# Reading a minibinder interface on a Nocardia phosphopantetheine-binding protein

The target is a Nocardia phosphopantetheine-binding protein, or possibly one domain of it: MNEEFVSIIRARLPFLTDEEPLLPDANLTDLGLDSLRTVSLLLDLEDALAISLPDSIVGDPETFSTPQRLWQAVDEVRANS

The starting design is an 80-residue minibinder: SLLDKLEELAREYDVNLEPLVHRGILYYVVYKGAVALLITPPNGLSVRMVSSNREDYEKYGAMMKEVKRKIEDWWRAENN

Here is the predicted structure of the unmutated complex.
């Protein structure tokens, strides 16, 4: 996961402290990701990385479960662009 | 108006409706638990279903798909 991606996710996680690393398997809901933050995170990622995630990916509840899952979705879309 | 229709549907289905401003653009978010519809009101209405929790997706996903369909049907009727 690159620094830009991690920085974008951290901005939407109120329960992750500045001292804590964002682990690839962290449960994002436990770190404070709710419905509105999830939508905001989606828009942040699409804007910052100049991508559009397919509806099949954003509608899959596993996509936003961990940073690793979300990165895999982003990386796959960027590789095919 | 789109907002009036969203308010009507939110009451009918007992779901939440919130405005969201992102980088100066106004969106609407309709949600129940961790299942949300992101509604972009521009040229050609966009309604995207976003889910972040499997348990809530299983509980509310079918209902939210119906809400999405009703928004889209309403929009088409308004533009015939």
């Amino acid at each position: 996961m690159n620094e830009e991606f991690v920085s974008i996710i951290r901005a939407r996680l109120p329960f992750l402290t500045d001292e804590e690393p964002l682990l690839p398997d962290a449960n994002l809901t436990d770190l404070g990701l709710d419905s509105l933050r999830t939508v905001s995170l989606l828009l942040d990622l699409e804007d910052a990385l100049a991508i559009s995630l397919p509806d099949s990916i954003v509608g899959d509840p596993e996509t936003f479960s961990t940073p690793q899952r979300l990165w895999q979705a982003v990386d796959e879309v960027r590789a095919n662009s | 108006s789109l907002l009036d229709k969203l308010e009507e549907l939110a009451r009918e289905y007992d779901v939440n409706l919130e405005p969201l401003v992102h980088r100066g653009i106004l969106y609407y978010v309709v949600y129940k638990g961790a299942v949300a519809l992101l509604i972009t009101p521009p040229n050609g209405l966009s309604v995207r279903m976003v889910s972040s929790n499997r348990e809530d997706y299983e509980k509310y996903g079918a209902m939210m798909k119906e809400v999405k369909r009703k928004i889209e049907d309403w929009w088409r009727a308004e533009n015939n």

The binder's four strands cover a largely hydrophobic patch of target Leu36, Val39, Leu43, Val58 and Phe64, bordered by acidic side chains. All structures and binding effects here are computed, not measured. Each variant is built on the running best and compared with it, and residues are the binder's unless marked as the target's.

## Variant 1

Glu18→Asp + Gly33→Leu + Arg48→Glu sends predicted affinity sharply down. No reliable pose emerges, so the new contacts are unknown. Arg48 forms salt bridges with target Glu46 and Asp55, and a glutamate there would plausibly be repelled.

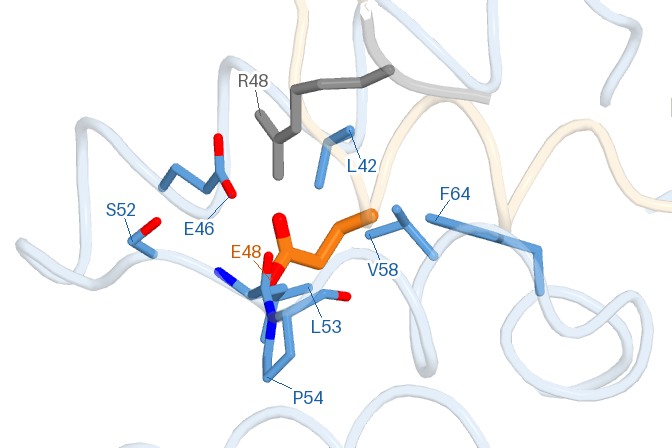
Arg48→Glu, laid onto the earlier pose near target Glu46 and Leu53, with the old side chain gray, the new one orange and target residues blue. Only one of the repeated predictions is pictured each time, with dashes for its possible hydrogen bonds; the text goes by what most predictions agree on, which may be fewer bonds.

## Variant 2

Tyr27→Gln + Arg48→Lys + Tyr57→Val is predicted to destabilize binding. Gln27 only grazes target Leu43, where tyrosine packed, while Val57 still meets target Pro61. Lys48 keeps the bridge to target Glu46 but loses target Asp55; its single amine offers fewer bonding directions than arginine does.

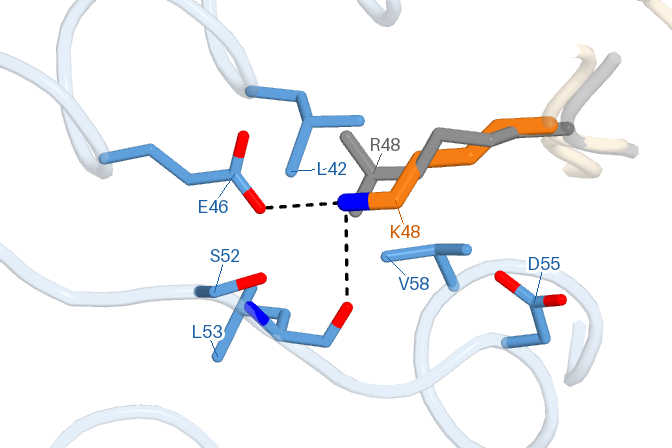
Arg48→Lys with target Glu46, Leu53 and Asp55.

## Variant 3

With Gly33→Lys + Arg48→His + Val50→Asn, predicted affinity is badly compromised. Lys33 retains the backbone hydrogen bond to target Ser35, but His48 forms neither salt bridge. Asn50 loses target Phe64 and puts a polar amide in hydrophobic surroundings. Both losses may contribute.

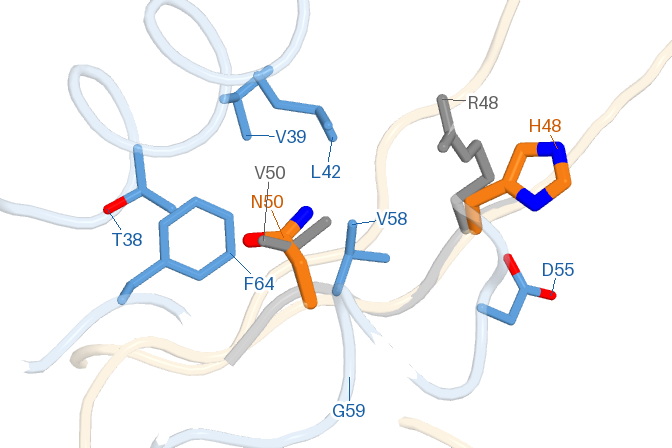
Val50→Asn + Arg48→His with target Asp55, Val58 and Phe64.

## Variant 4

Once Leu20→Ile + Tyr27→Gln + Tyr57→Ser is introduced, the modelled interaction stays about the same. Position 20 remains a glancing contact, and Ser57 still touches target Pro61. Tyr27's packing and Arg48's bridge to target Asp55 fade here too, so those losses alone do not explain variant 2.

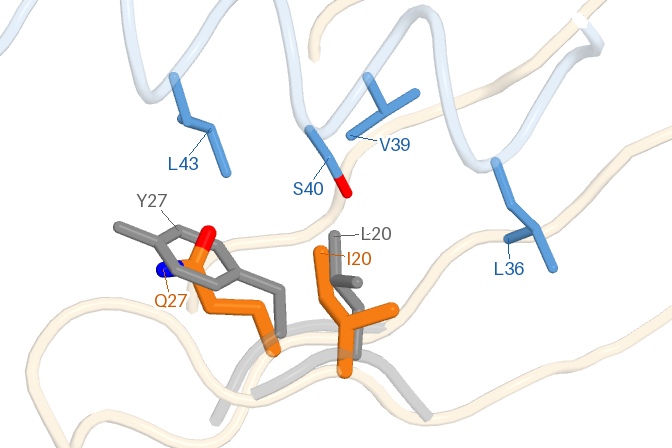
Leu20→Ile + Tyr27→Gln with target Val39 and Leu43.

## Variant 5

Tyr31→Phe + Gly33→Asn + Ala34→Arg leaves predicted affinity essentially flat. Phe31 covers target Ser35 and Leu36 as tyrosine did, suggesting the hydroxyl is dispensable. Asn33 keeps the backbone bond, and Arg34 reaches target Thr29 without net benefit.

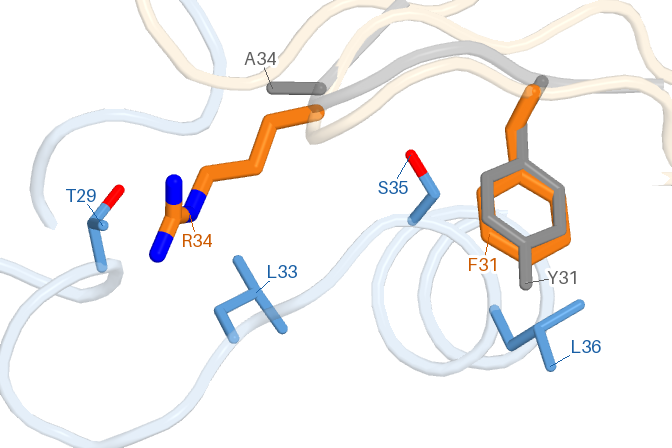
Tyr31→Phe + Ala34→Arg with target Thr29, Ser35 and Leu36.

## Variant 6

For Tyr27→Phe + Val35→Leu + Ser52→Leu, the computed verdict is weaker binding. Contacts at 27 and 35 hardly change. Leu52 leaves target Thr38 for target Leu33 and Asp34, and Ser51 loses its hydrogen bond to target Gly59. The loop may lack room for leucine.

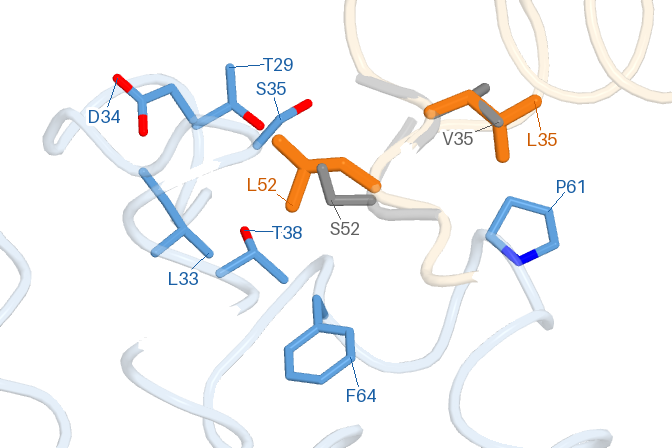
Ser52→Leu + Val35→Leu with target Leu33, Asp34, Ser35 and Thr38.

## Variant 7

Under Glu7→Arg + Ala10→Gln + Gly33→Ala, predicted affinity is largely unaltered. Positions 7 and 10 lie in the first helix and make no lasting target contact. Ala33 preserves the bond to target Ser35, which uses backbone and needs no particular side chain.

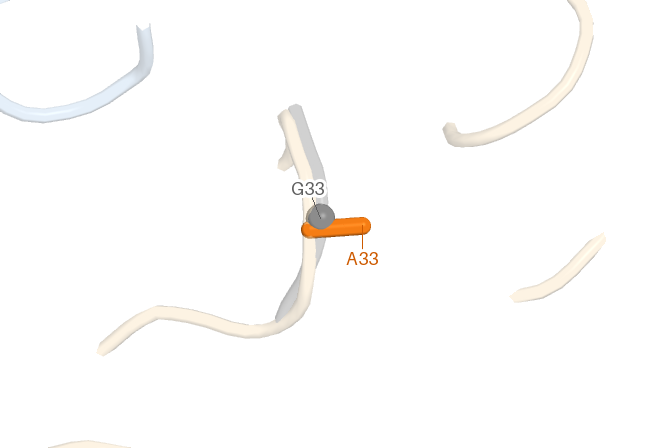
Gly33→Ala, with no target residue close enough to draw.

## Variant 8

After Glu18→Arg + His22→Val + Met49→Ser, the modelled interaction persists at about the same strength. Position 18 touches target Leu36 with either charge, and 49 remains marginal. Val22 forfeits histidine's hydrogen bonds to target Asp44 and Asp47, but Arg23 gains a bridge to target Asp44, perhaps compensating.

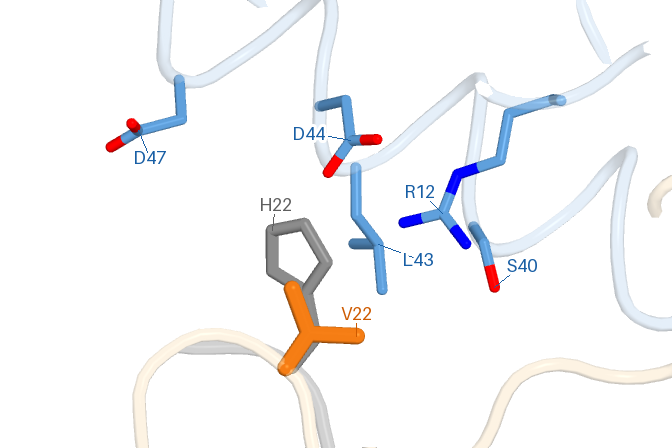
His22→Val with target Leu43, Asp44 and Asp47.

## Variant 9

Glu18→Asp + Ala36→Met + Val50→Ile moves predicted affinity up, and this becomes the running best. Asp18 still touches target Leu36. Where alanine hardly reached the surface, flexible Met36 lies across target Ser35, Thr38 and Val39. Ile50 adds target Leu42 to valine's contacts. Fuller hydrophobic packing probably accounts for the gain, though no swap is isolated.

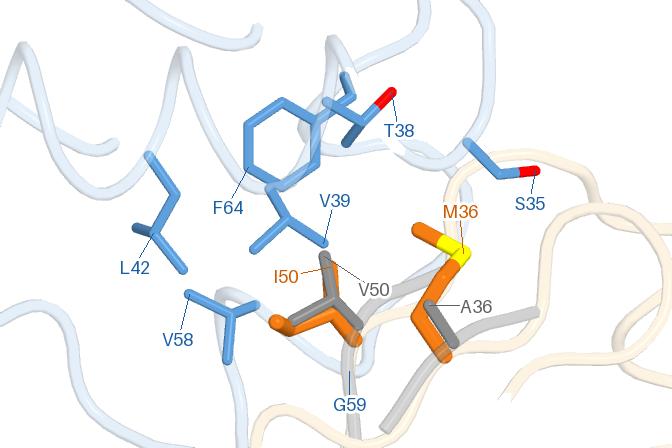
Val50→Ile + Ala36→Met with target Thr38, Val39, Leu42 and Val58.

## Variant 10

Val29→Ala + Ile50→Leu + Tyr57→Phe is expected to destabilize binding. Ala29 gives up valine's packing on target Leu36 and Val39, possibly leaving a gap. Phe57 keeps target Pro61. Leu50 adds target Val39, though leucine generally suits a strand less well than β-branched isoleucine.

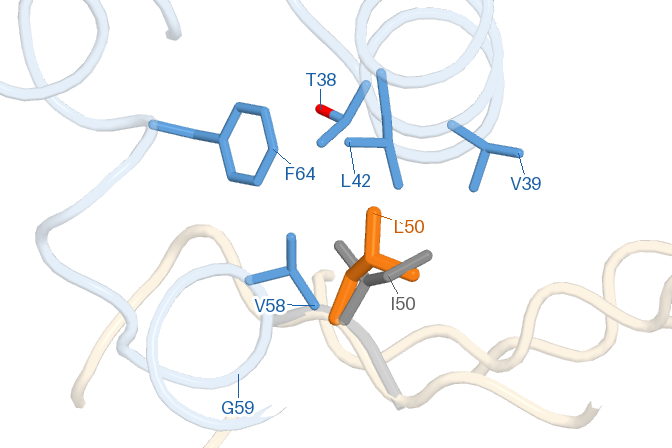
Ile50→Leu with target Val39, Leu42, Val58 and Phe64.

## Variant 11

With His22→Tyr + Ser51→Trp + Ser52→Phe, predicted affinity suffers greatly. Tyr22 keeps a bond to target Asp44 but loses target Asp47. The rings at 51 and 52 touch more of the target than the serines did, yet Arg54 loses its bridge to target Glu62 and Tyr57 leaves target Pro61. Their bulk may displace the binder's second helix.

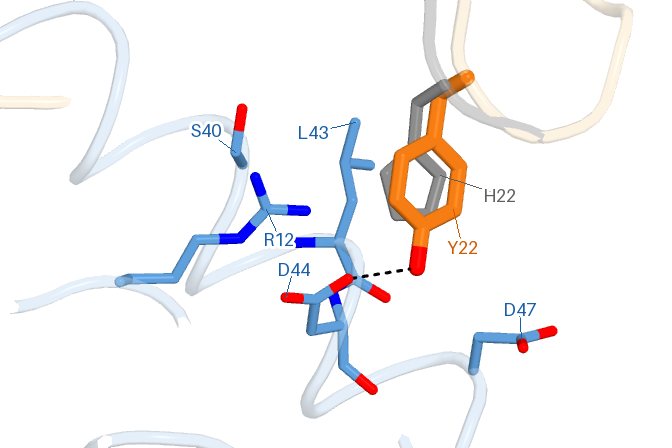
His22→Tyr with target Leu43, Asp44 and Asp47.

## Variant 12

Once Gly33→Ala + Asn53→Thr + Tyr57→Gln is introduced, the modelled interaction weakens severely, with no dependable pose. Ala33 and a polar residue at 57 were tolerated earlier, casting some suspicion on Thr53. However, Asn53 only brushes target Pro61, so contacts offer no explanation.

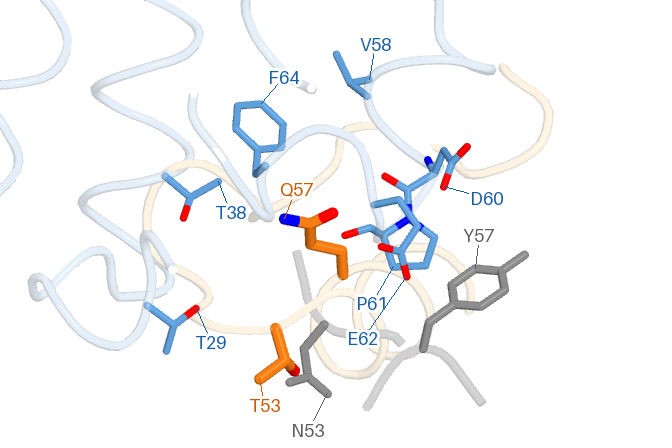
Tyr57→Gln + Asn53→Thr, laid onto the earlier pose near target Pro61 and Glu62.

## Variant 13

Asp18→Met + Ile50→Trp + Ser51→Ile takes predicted affinity far down. Met18 keeps target Leu36. Trp50 adds a hydrogen bond to target Thr38, but Ile51 loses the backbone pairing with target Val58, and Met36, Leu38 and Tyr57 all shed contacts. The larger side chains may prop the surfaces apart.

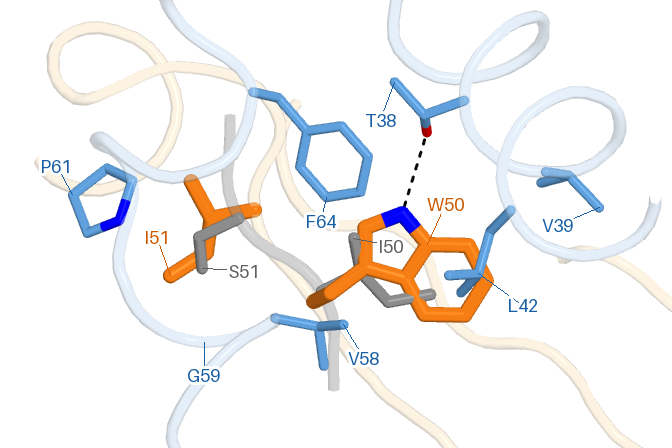
Ile50→Trp + Ser51→Ile with target Thr38, Val58 and Pro61.

## Variant 14

Val21→Glu + Met49→Phe + Asn80→Gln is predicted to stabilize binding and becomes the running best, keeping the swaps from variant 9. Phe49 rests on target Gly59, which methionine only skimmed; glycine leaves its backbone open to a flat ring. Ser52 takes over target Phe64 from Ile50. Positions 21 and 80 make no persistent contact, so Phe49 is the likeliest contributor, though untested alone.

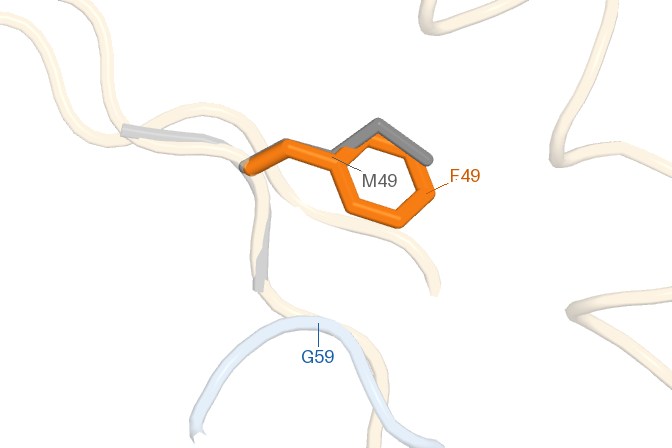
Met49→Phe with target Gly59.

## Variant 15

Under Met36→Gln + Arg48→His + Phe49→Trp, predicted affinity is heavily compromised. Gln36 hydrogen-bonds to target Ser35 but abandons target Thr38 and Val39. His48 loses the links to target Glu46 and Leu53. Trp49 gains a backbone bond to target Gly59, apparently too little to offset the lost packing and charge pairing.

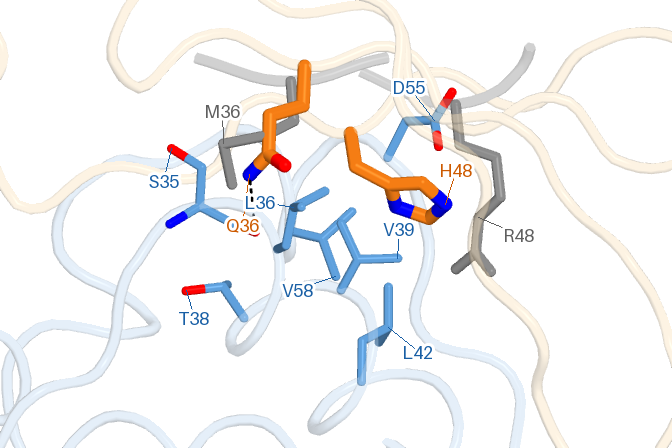
Met36→Gln + Arg48→His with target Ser35, Val39, Leu42 and Val58.

## Variant 16

After Leu38→Val + Ser51→Tyr + Ser52→Lys, the modelled interaction is much weaker. The shorter Val38 no longer reaches target Val39 or Leu43. Tyr51 loses the backbone pairing with target Val58, and Lys52 shifts from target Phe64 to target Asp34 and Thr38. Crowding is again plausible.

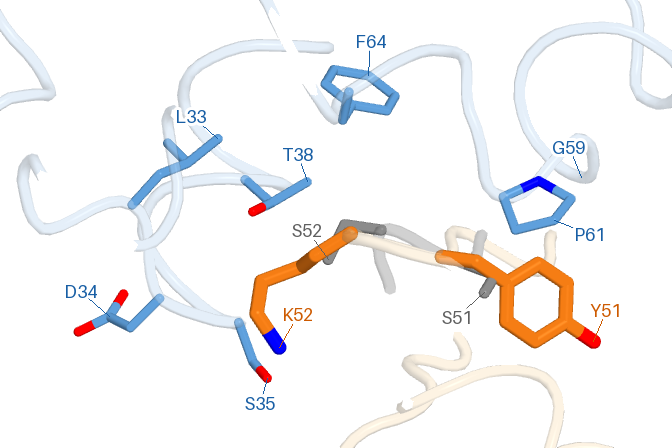
Ser51→Tyr + Ser52→Lys with target Asp34, Thr38, Gly59 and Pro61.

## Variant 17

Met36→Thr + Phe49→His + Ser51→Met brings predicted affinity steeply down. Thr36 and His49 make only faint contact where their predecessors packed, undoing features of both accepted variants. Met51 preserves the pairing with target Val58, so that bond alone is not enough.

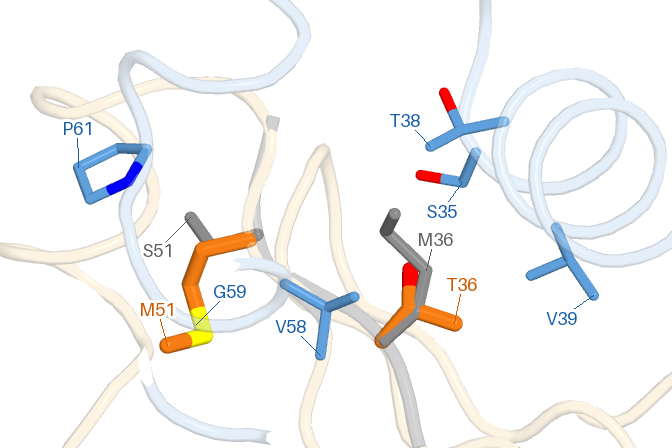
Ser51→Met + Met36→Thr with target Ser35, Val39, Val58 and Pro61.

## Variant 18

For Tyr27→His + Leu38→Val + Arg48→Phe, the computed verdict is far weaker binding. His27 still meets target Leu43, but Val38 loses it. Phe48 can replace neither arginine's bridge to target Glu46 nor its hydrogen bond to the backbone of target Leu53, and both positions probably contribute.

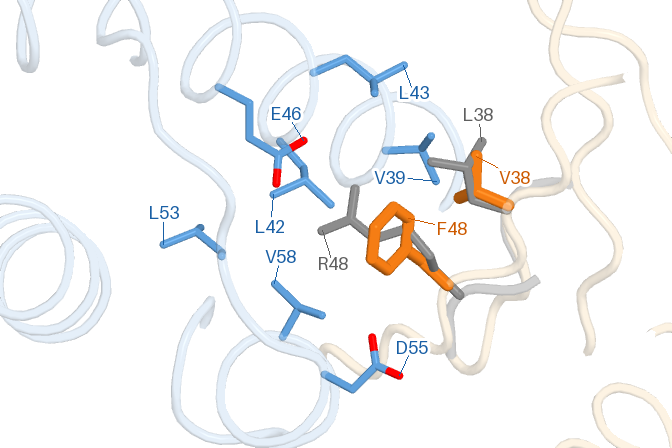
Arg48→Phe + Leu38→Val with target Val39, Leu43, Glu46 and Leu53.

## The final design

The overall best is variant 14, carrying Glu18→Asp + Val21→Glu + Ala36→Met + Met49→Phe + Val50→Ile + Asn80→Gln. It has a confidently modelled interface and is predicted to bind far better than the start.

Its sequence is: SLLDKLEELAREYDVNLDPLEHRGILYYVVYKGAVMLLITPPNGLSVRFISSNREDYEKYGAMMKEVKRKIEDWWRAENQ

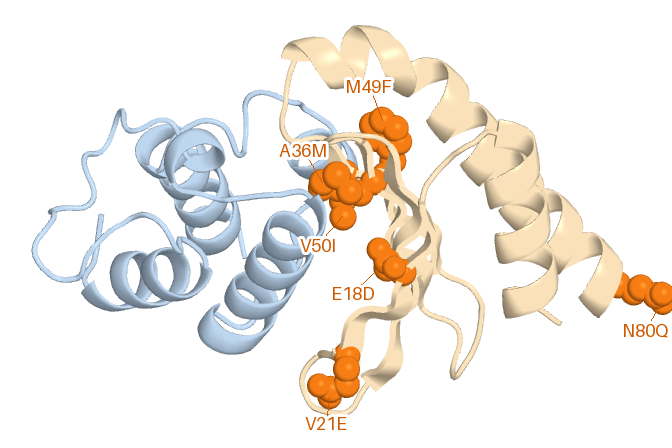
The final complex, with the target pale blue, the binder pale orange and side chains that differ from the start as orange spheres.

## What this target wants from a binder

Because swaps always came in threes, these preferences are inferences. The predictions favor a well-fitted hydrophobic center: Val29 and Leu38 over target Leu36, Val39 and Leu43, a long nonpolar Met36 across target Thr38 and Val39, and Ile50 against target Leu42 and Val58. Phe49 adds a flat ring on target Gly59.

At the acidic rim, they favor Arg48 facing target Glu46; every variant replacing it fares worse, even with lysine. Arg23 and Arg54 supply further salt bridges, though neither was swapped. Small serines suit 51 and 52, where the binder's backbone pairs with target Val58 and then turns. Positions 18, 22, 27, 33 and 57 tolerate change in at least some combinations.

The predictions argue against shortening 29 or 38, putting polar residues at 36 or 50, and adding bulk at 51 or 52 or tryptophan at 50. Extra contacts seem to help only when the surrounding interface stays seated.